# A minibinder against a DcrB-related protein from Pantoea

A phenylalanine on one of the target's strands lay at the heart of the site, covered by aliphatic side chains from the binder's first helix. The target was a DcrB-related protein from Pantoea, possibly a single domain of it, and the binder was a helical miniprotein of 65 residues. All structures and binding outcomes here were computed, and none was tested by experiment.

Target sequence: MTHYHLTEGSLSLPVAVRDESITLLRLTSLNATLTITREWGTMAEDVERYLPQQLERFSQELPQFTAEQIKEAQLGEFAAQQVDACFRRQQIKVVQKLLLAWVGDHLLTLAFSAPEAFTPEQLQGWREICASFQPHQDTRVV

Starting binder: QNERERRNAIFSLSTILAPIVLWLGDPRLTRLFEKAARTRDIDDFERFMDKLDEVLDEYARRQGQ

In silico complex, binder last:
């Protein structure tokens, strides 16, 4: 029995699930977007290689994609990797904070995106979002 | 081996591009984005990218006029 939470409420699902959704949140008053995805196939020991490999692929497929140095970060109490990235597609420039964390049994990815450049308010909002993460039951590692 | 990694790469590329899809709000673009993300198929991803460029071209013409 898996409880799956939506904006509108929750469902009880009779079997285990792999959530392969893309969650897009418009943070309207902050003029930003939060994208949430998961990667289920990566093993714990491969986690550190995942983000560098993805950034290389992004650079190959998106000609104007650039990324800064990957840094250590936190998602709540989970160790995370974070990178500042940006890309341009025609007249639109997107700046992004990409965060990846191993949350016990899978990779969780947060992408915080804004047009052109991050404002101080957006950066503070991002820090608060990351600090706020609390896992559901029993995914914490002692 | 490489097929799973290719499918994951397509999904990841879709998620990087998701903010533009949301900001543009074009229904056909959104539909193609959702299909590419769901199927993780290279042909669907290419159709999505073609539509993205088309929508961006339209925006550029309107603003450049």
């Amino acid at each position: 029995m898996t409880h799956y939470h939506l904006t509108e409420g929750s469902l009880s699902l009779p079997v285990a699930v792999r959530d392969e959704s893309i969650t897009l949140l418009r943070l309207t008053s902050l003029n930003a977007t939060l994208t949430i995805t998961r990667e289920w196939g990566t093993m714990a020991e491969d986690v550190e290689r995942y983000l560098p490999q993805q950034l290389e692929r992004f650079s190959q497929e998106l000609p104007q994609f650039t990324a800064e140095q990957i840094k250590e970060a936190q998602l709540g109490e989970f160790a995370a990797q974070q990178v500042d990235a940006c890309f341009r597609r025609q007249q639109i420039k997107v700046v992004q904070k990409l965060l990846l964390a191993w949350v016990g049994d899978h990779l969780l990815t947060l992408a915080f995106s804004a047009p052109e450049a991050f404002t101080p308010e957006q950066l503070q909002g991002w820090r608060e979002i990351c600090a706020s993460f609390q896992p559901h039951q029993d995914t914490r590692v002692v | 081996q490489n097929e799973r990694e290719r499918r994951n790469a397509i999904f990841s590329l879709s998620t990087i591009l998701a903010p533009i899809v949301l900001w543009l709000g074009d229904p056909r673009l959104t539909r193609l984005f959702e299909k590419a993300a769901r199927t993780r198929d290279i042909d669907d991803f290419e159709r999505f990218m073609d539509k993205l460029d088309e929508v961006l071209d339209e925006y550029a013409r309107r603003q450049g006029q």

That phenylalanine was F87. Binder helix 1 ran between the target's sheet and a target helix bearing F58, while binder helix 3 met the target's turn from R89 to I92. Each mutant was built on the current lead, initially the starting design, and compared with it.

## The binder's loop and helix contacts

R to E at position 40, in a binder loop, was predicted to impair binding severely. The arginine had formed a salt bridge with target E20, whereas the glutamate found no stable partner. Binder F11 and T15 also lost packing against target I22. Reversing the charge beside an acidic residue probably destabilized this edge of the interface.

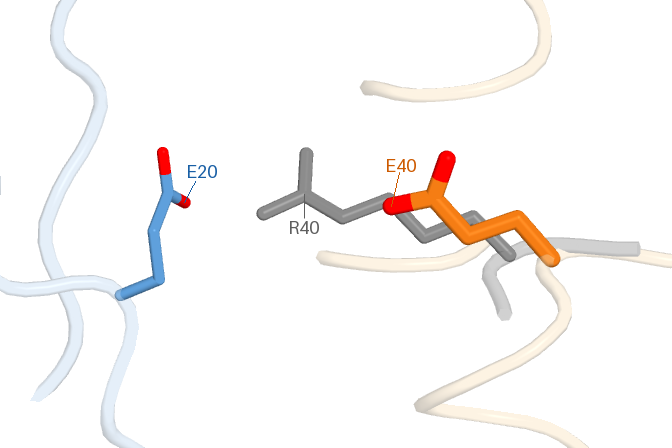
R to E at position 40 near target E20, with the old side chain in gray, the new one in orange and target residues in blue. In every panel, a dashed line is a polar contact in that particular model; the description keeps to bonds found in a majority of the models.

The next mutant combined N to Q at position 8, P to A at position 19 and L to E at position 56. Predicted affinity held level, and the lead was retained. On helix 1, Q8 reached target Y50 and hydrogen-bonded to Q54, while A19 kept target T33 but lost S113. On helix 3, E56 gave up contacts with target Q91 and I92 and formed a salt bridge with R89. Gains and losses may have cancelled.

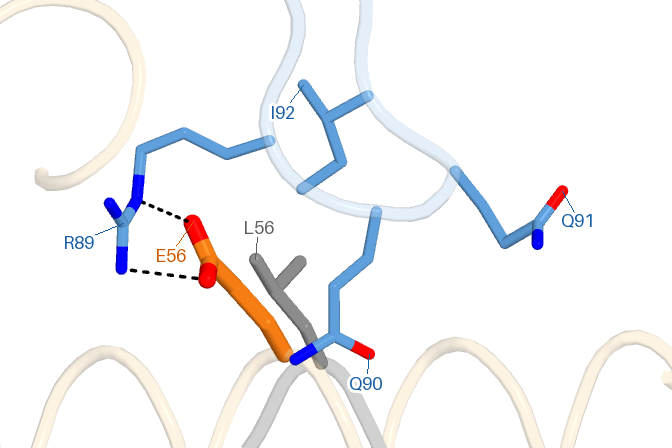
L to E at position 56, with target R89, Q90, Q91 and I92.

With E to D at position 5, L to M at position 22 and D to F at position 53, predicted affinity fell steeply. Position 5 still only grazed target R57, and M22 extended its packing from target R26 to L24 and T33. F53 lay against target Q64 and R89 but lost the aspartate's salt bridge to R89 and backbone hydrogen bond to Q90. That loss was a plausible cause, though it was not isolated.

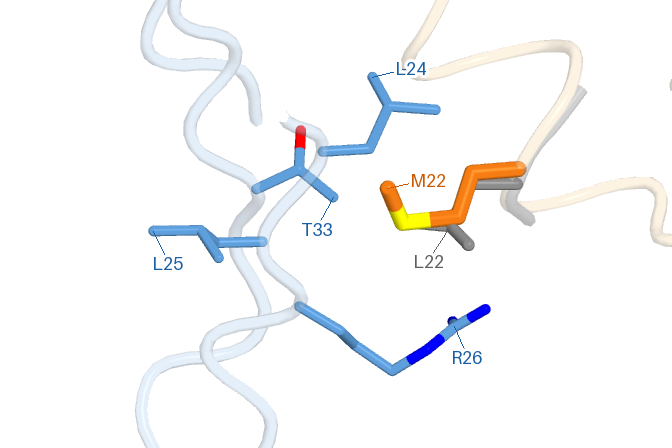
L to M at position 22, with target L24, L25, R26 and T33.

## Helix 3 and the target's turn

A to L at position 60 left predicted binding essentially unchanged and was not kept. The alanine had scarcely reached target Q91, and the leucine rested against both Q90 and Q91. However, binder W23 lost target I92, and binder L56 lost its backbone hydrogen bond with Q91. Covering these polar side chains apparently offered little net benefit.

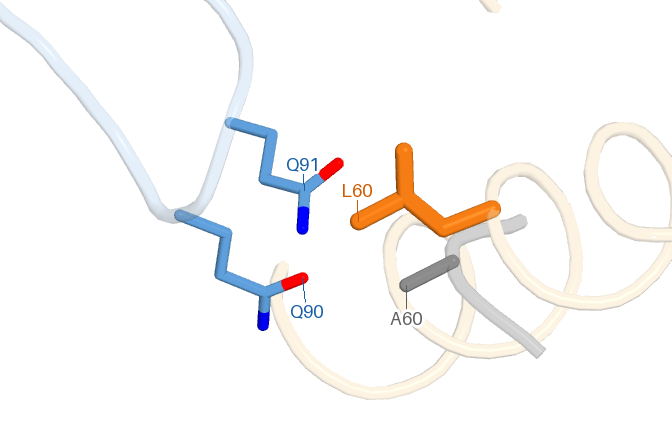
A to L at position 60, with target Q90 and Q91.

L to F at position 56 was predicted to impair binding greatly. The leucine had nestled against target R89, Q90 and I92, but the mutant could not be placed reliably on the target, so its contacts were unknown. A rigid aromatic ring may have been too bulky for the turn.

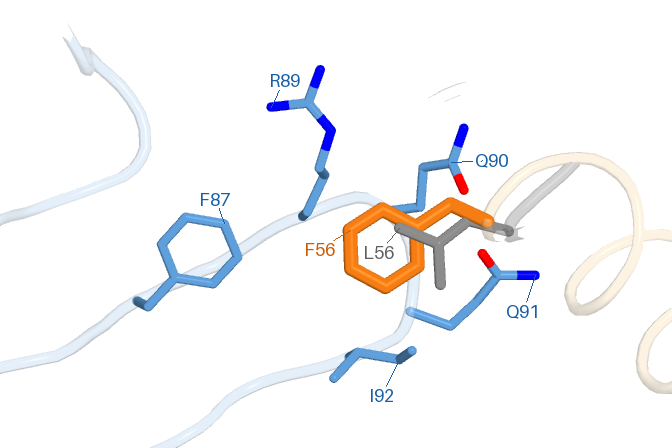
L to F at position 56, with target F87, R89, Q90, Q91 and I92.

## Helix 1 and its flanking contacts

Another mutant carried L to V at position 13, P to L at position 19 and W to V at position 23. Its predicted affinity dropped sharply, and no trustworthy binding arrangement emerged. In the lead, L13 had met target F58, E61 and L62, and P19 had met T33 and S113. W23 had hydrogen-bonded to target T33 while covering I92, V94, S113, A114 and P115. Valine could hardly span that surface, but any of the mutations might have contributed.

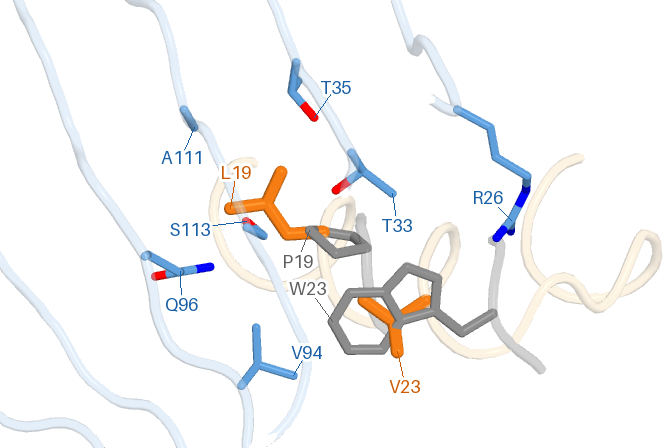
W to V at position 23 and P to L at position 19, with target R26, T33, T35, V94, Q96, A111 and S113.

Together, E to D at position 5, F to G at position 11 and A to V at position 18 brought a large fall in predicted affinity. D5 made no lasting contact, and G11 lost the phenylalanine's packing on target I22 and T37. V18 kept target L24 and added T35. Glycine leaves the sheet uncovered and tends to weaken helices, making it a likely but unproven contributor.

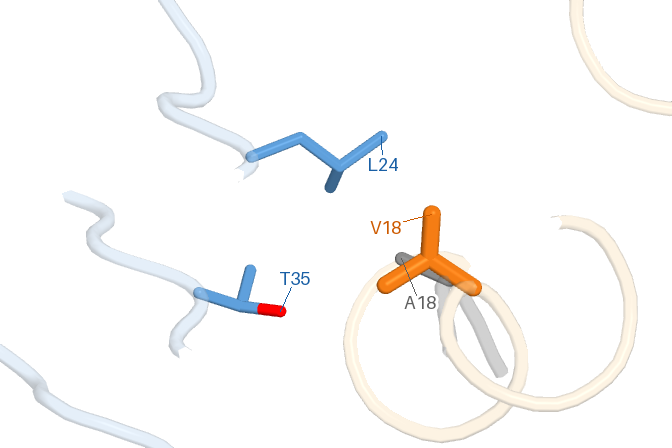
A to V at position 18, with target L24 and T35.

R to N at position 40, L to S at position 56 and Y to N at position 59 were jointly predicted to impair binding. N40 lost the salt bridge with target E20, the small S56 retained only target Q90, and N59 lost a marginal contact with Q91. Both flanks of helix 1 seemed to have lost support, although the effects could not be separated.

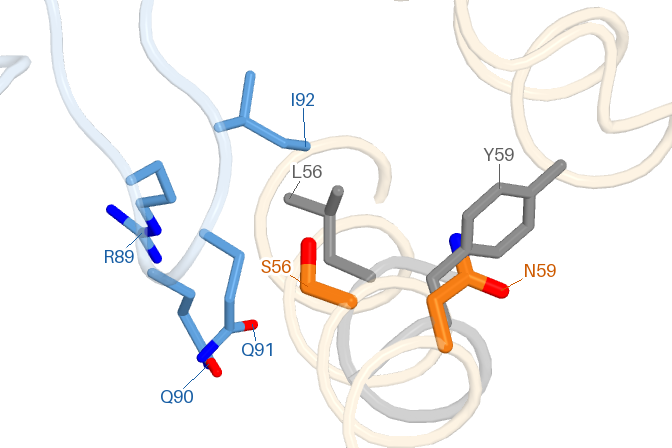
L to S at position 56 and Y to N at position 59, with target R89, Q90, Q91 and I92.

S to G at position 12 made little difference to predicted affinity, so the serine stayed. It had hydrogen-bonded to target Q54 and leaned on F58, both of which glycine merely brushed. A new backbone hydrogen bond between binder N8 and target Q54 may have compensated.

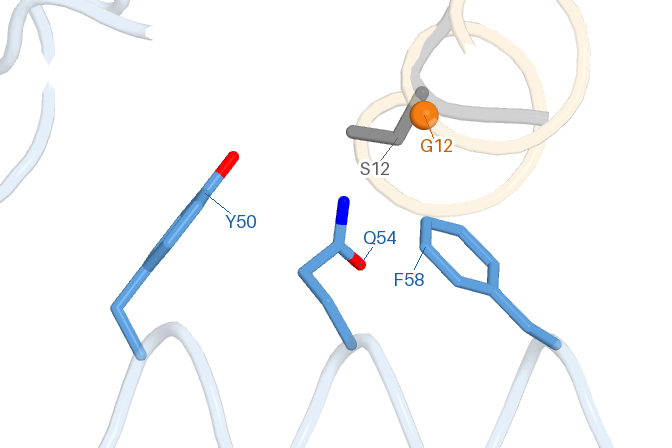
S to G at position 12, with target Y50, Q54 and F58.

P to T at position 19, made alone, sent predicted affinity far down. Threonine preserved the packing on target T33 and S113 and even added a hydrogen bond to S113. Elsewhere, binder F11 lost target T37, I16 lost packing on Q96, and W23 lost I92. Since alanine had been tolerated in combination, a branched side chain here may have shifted the helix on the sheet.

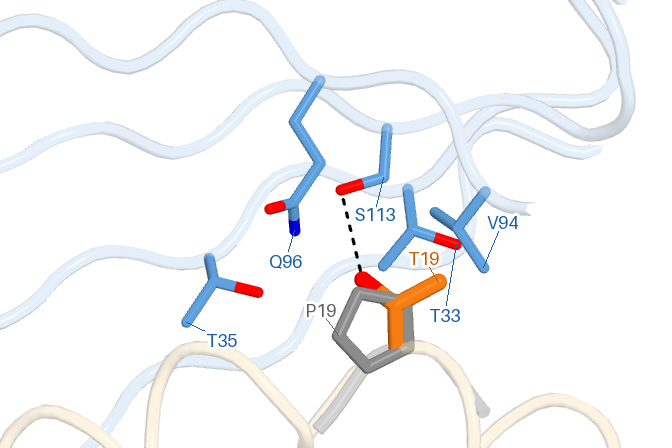
P to T at position 19, with target T33, T35, V94, Q96 and S113.

## The turn and the target's helical edge

L to I at position 56 was predicted to improve binding, and this mutant became the current lead. Isoleucine met target R89, Q90 and I92 as leucine had, without the backbone hydrogen bond to Q91. Binder R40 gained a salt bridge with target E39, while binder I16 lost L98 and I20 lost F87. These contacts did not clearly explain the gain, though isoleucine's shape may have suited the turn better.

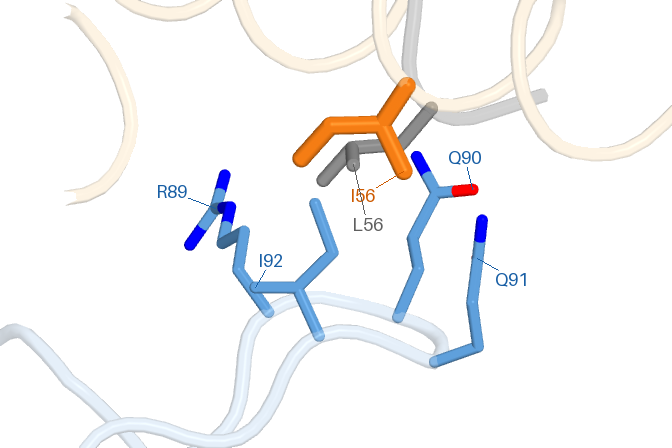
L to I at position 56, with target R89, Q90, Q91 and I92.

The following mutant had R to L at position 4, L to E at position 13 and I to L at position 56. Predicted affinity fell heavily. L4 lost the arginine's faint contacts with target E39 and G41. E13 lost target L62 and placed a negative charge beside target E61, probably causing repulsion. L56 restored the bond to target Q91, but also undid the previous improvement.

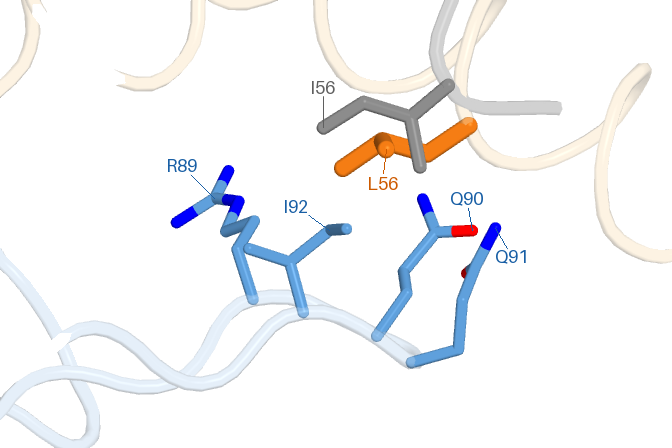
I to L at position 56, with target R89, Q90, Q91 and I92.

S to T at position 12, L to I at position 13 and L to A at position 22 were together predicted to impair binding substantially. T12 lost the hydrogen bond to target Q54, while I13 kept leucine's partners. A22 touched target L24 and kept the backbone bond to R26, but no longer packed against R26 or T33. Neighboring binder W23 lost its hydrogen bond to target T33 and its contact with S113, suggesting a looser fit at that end of the helix.

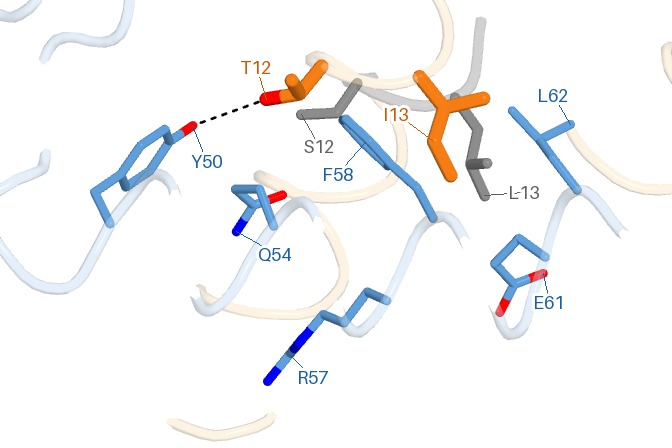
L to I at position 13 and S to T at position 12, with target Y50, Q54, R57, F58, E61 and L62.

After N to D at position 8, predicted affinity was about the same, and the mutation was set aside. The asparagine had only skimmed target E39 and Q54. Aspartate brought a like charge near E39, which perhaps mattered little at the rim, where water can screen it.

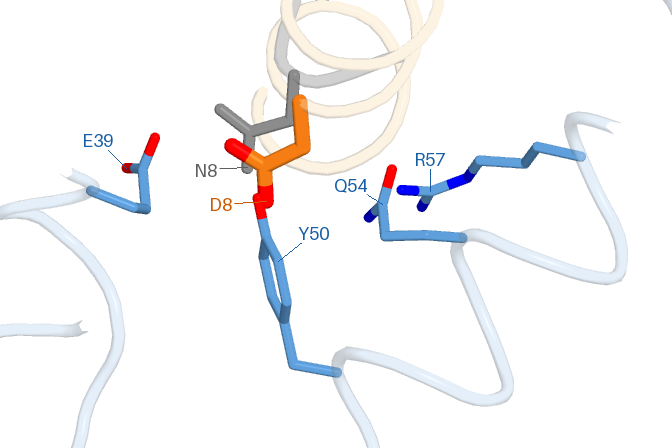
N to D at position 8, with target E39, Y50, Q54 and R57.

With N to Q at position 8, F to L at position 11 and L to F at position 13, predicted affinity rose, and all were carried into the new lead. Q8 settled against target E39 and Y50, and L11 kept T37 while exchanging I22 for E39. F13 added target R57 to its contacts with F58, E61 and L62. Binder S12 and T15 gained hydrogen bonds to target Y50 and T37, respectively. Helix 1 seemed better seated, but no single mutation could be credited.

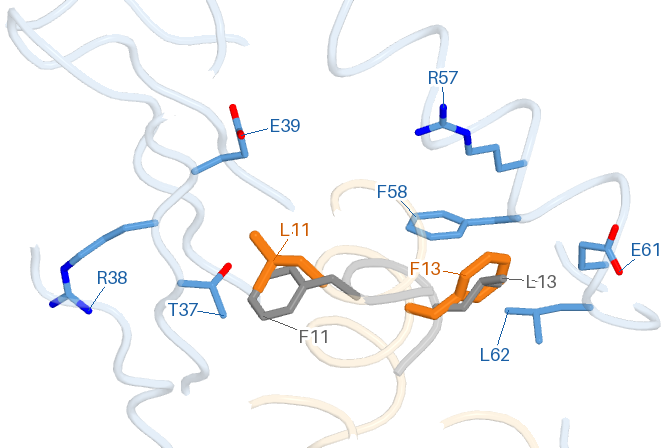
L to F at position 13 and F to L at position 11, with target T37, R38, E39, R57, F58, E61 and L62.

D to E at position 57, on helix 3, had no appreciable effect on predicted binding and was not adopted. Both acids made only glancing contact with target Q90, so the extra length apparently found nothing useful.

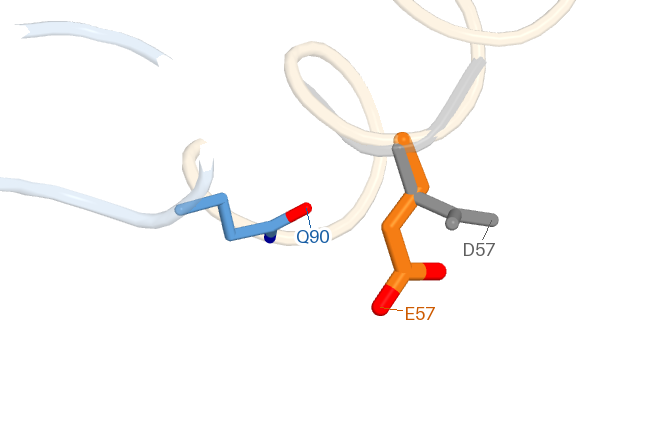
D to E at position 57, with target Q90.

## The whole interface

The best design differed from the start at Q8, L11, F13 and I56. It was predicted to bind better, with a confidently modelled interface.

Final binder: QNERERRQAILSFSTILAPIVLWLGDPRLTRLFEKAARTRDIDDFERFMDKLDEVIDEYARRQGQ

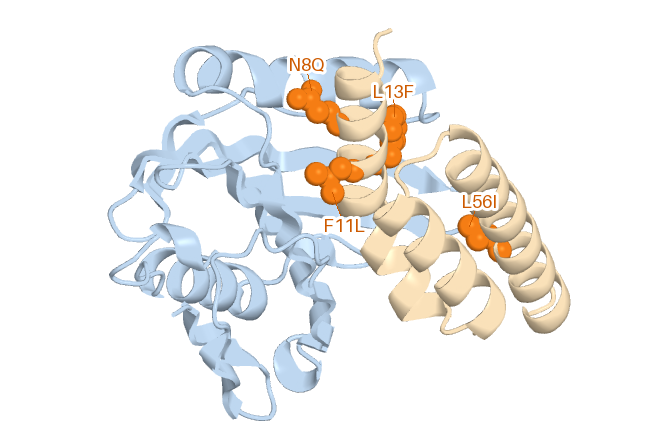
The final complex, with the target in pale blue, the binder in pale orange and side chains that differ from the start as orange spheres.

The predictions favored a hydrophobic face on helix 1. Binder F13 covered the target helix around F58, and L11 lay on target T37. Binder I16, L17 and I20 surrounded target F87, although they were never varied. W23 supplied a broad ring over target V94 and S113 and a hydrogen bond to T33. Position 19 appeared to need a compact residue such as proline.

At the edges, the predictions favored isoleucine at binder position 56 against the target's turn and arginine at 40 near target E20. D53 paired with target R89 in the final design. Binder positions 8, 57 and 60 tolerated the changes tried.

The clearest things to avoid, by prediction, were glutamate at 40, threonine at 19 and phenylalanine at 56. Combined mutants also cautioned against an acid at 13, removing the acid at 53, and stripping side-chain bulk from 11, 22 or 23.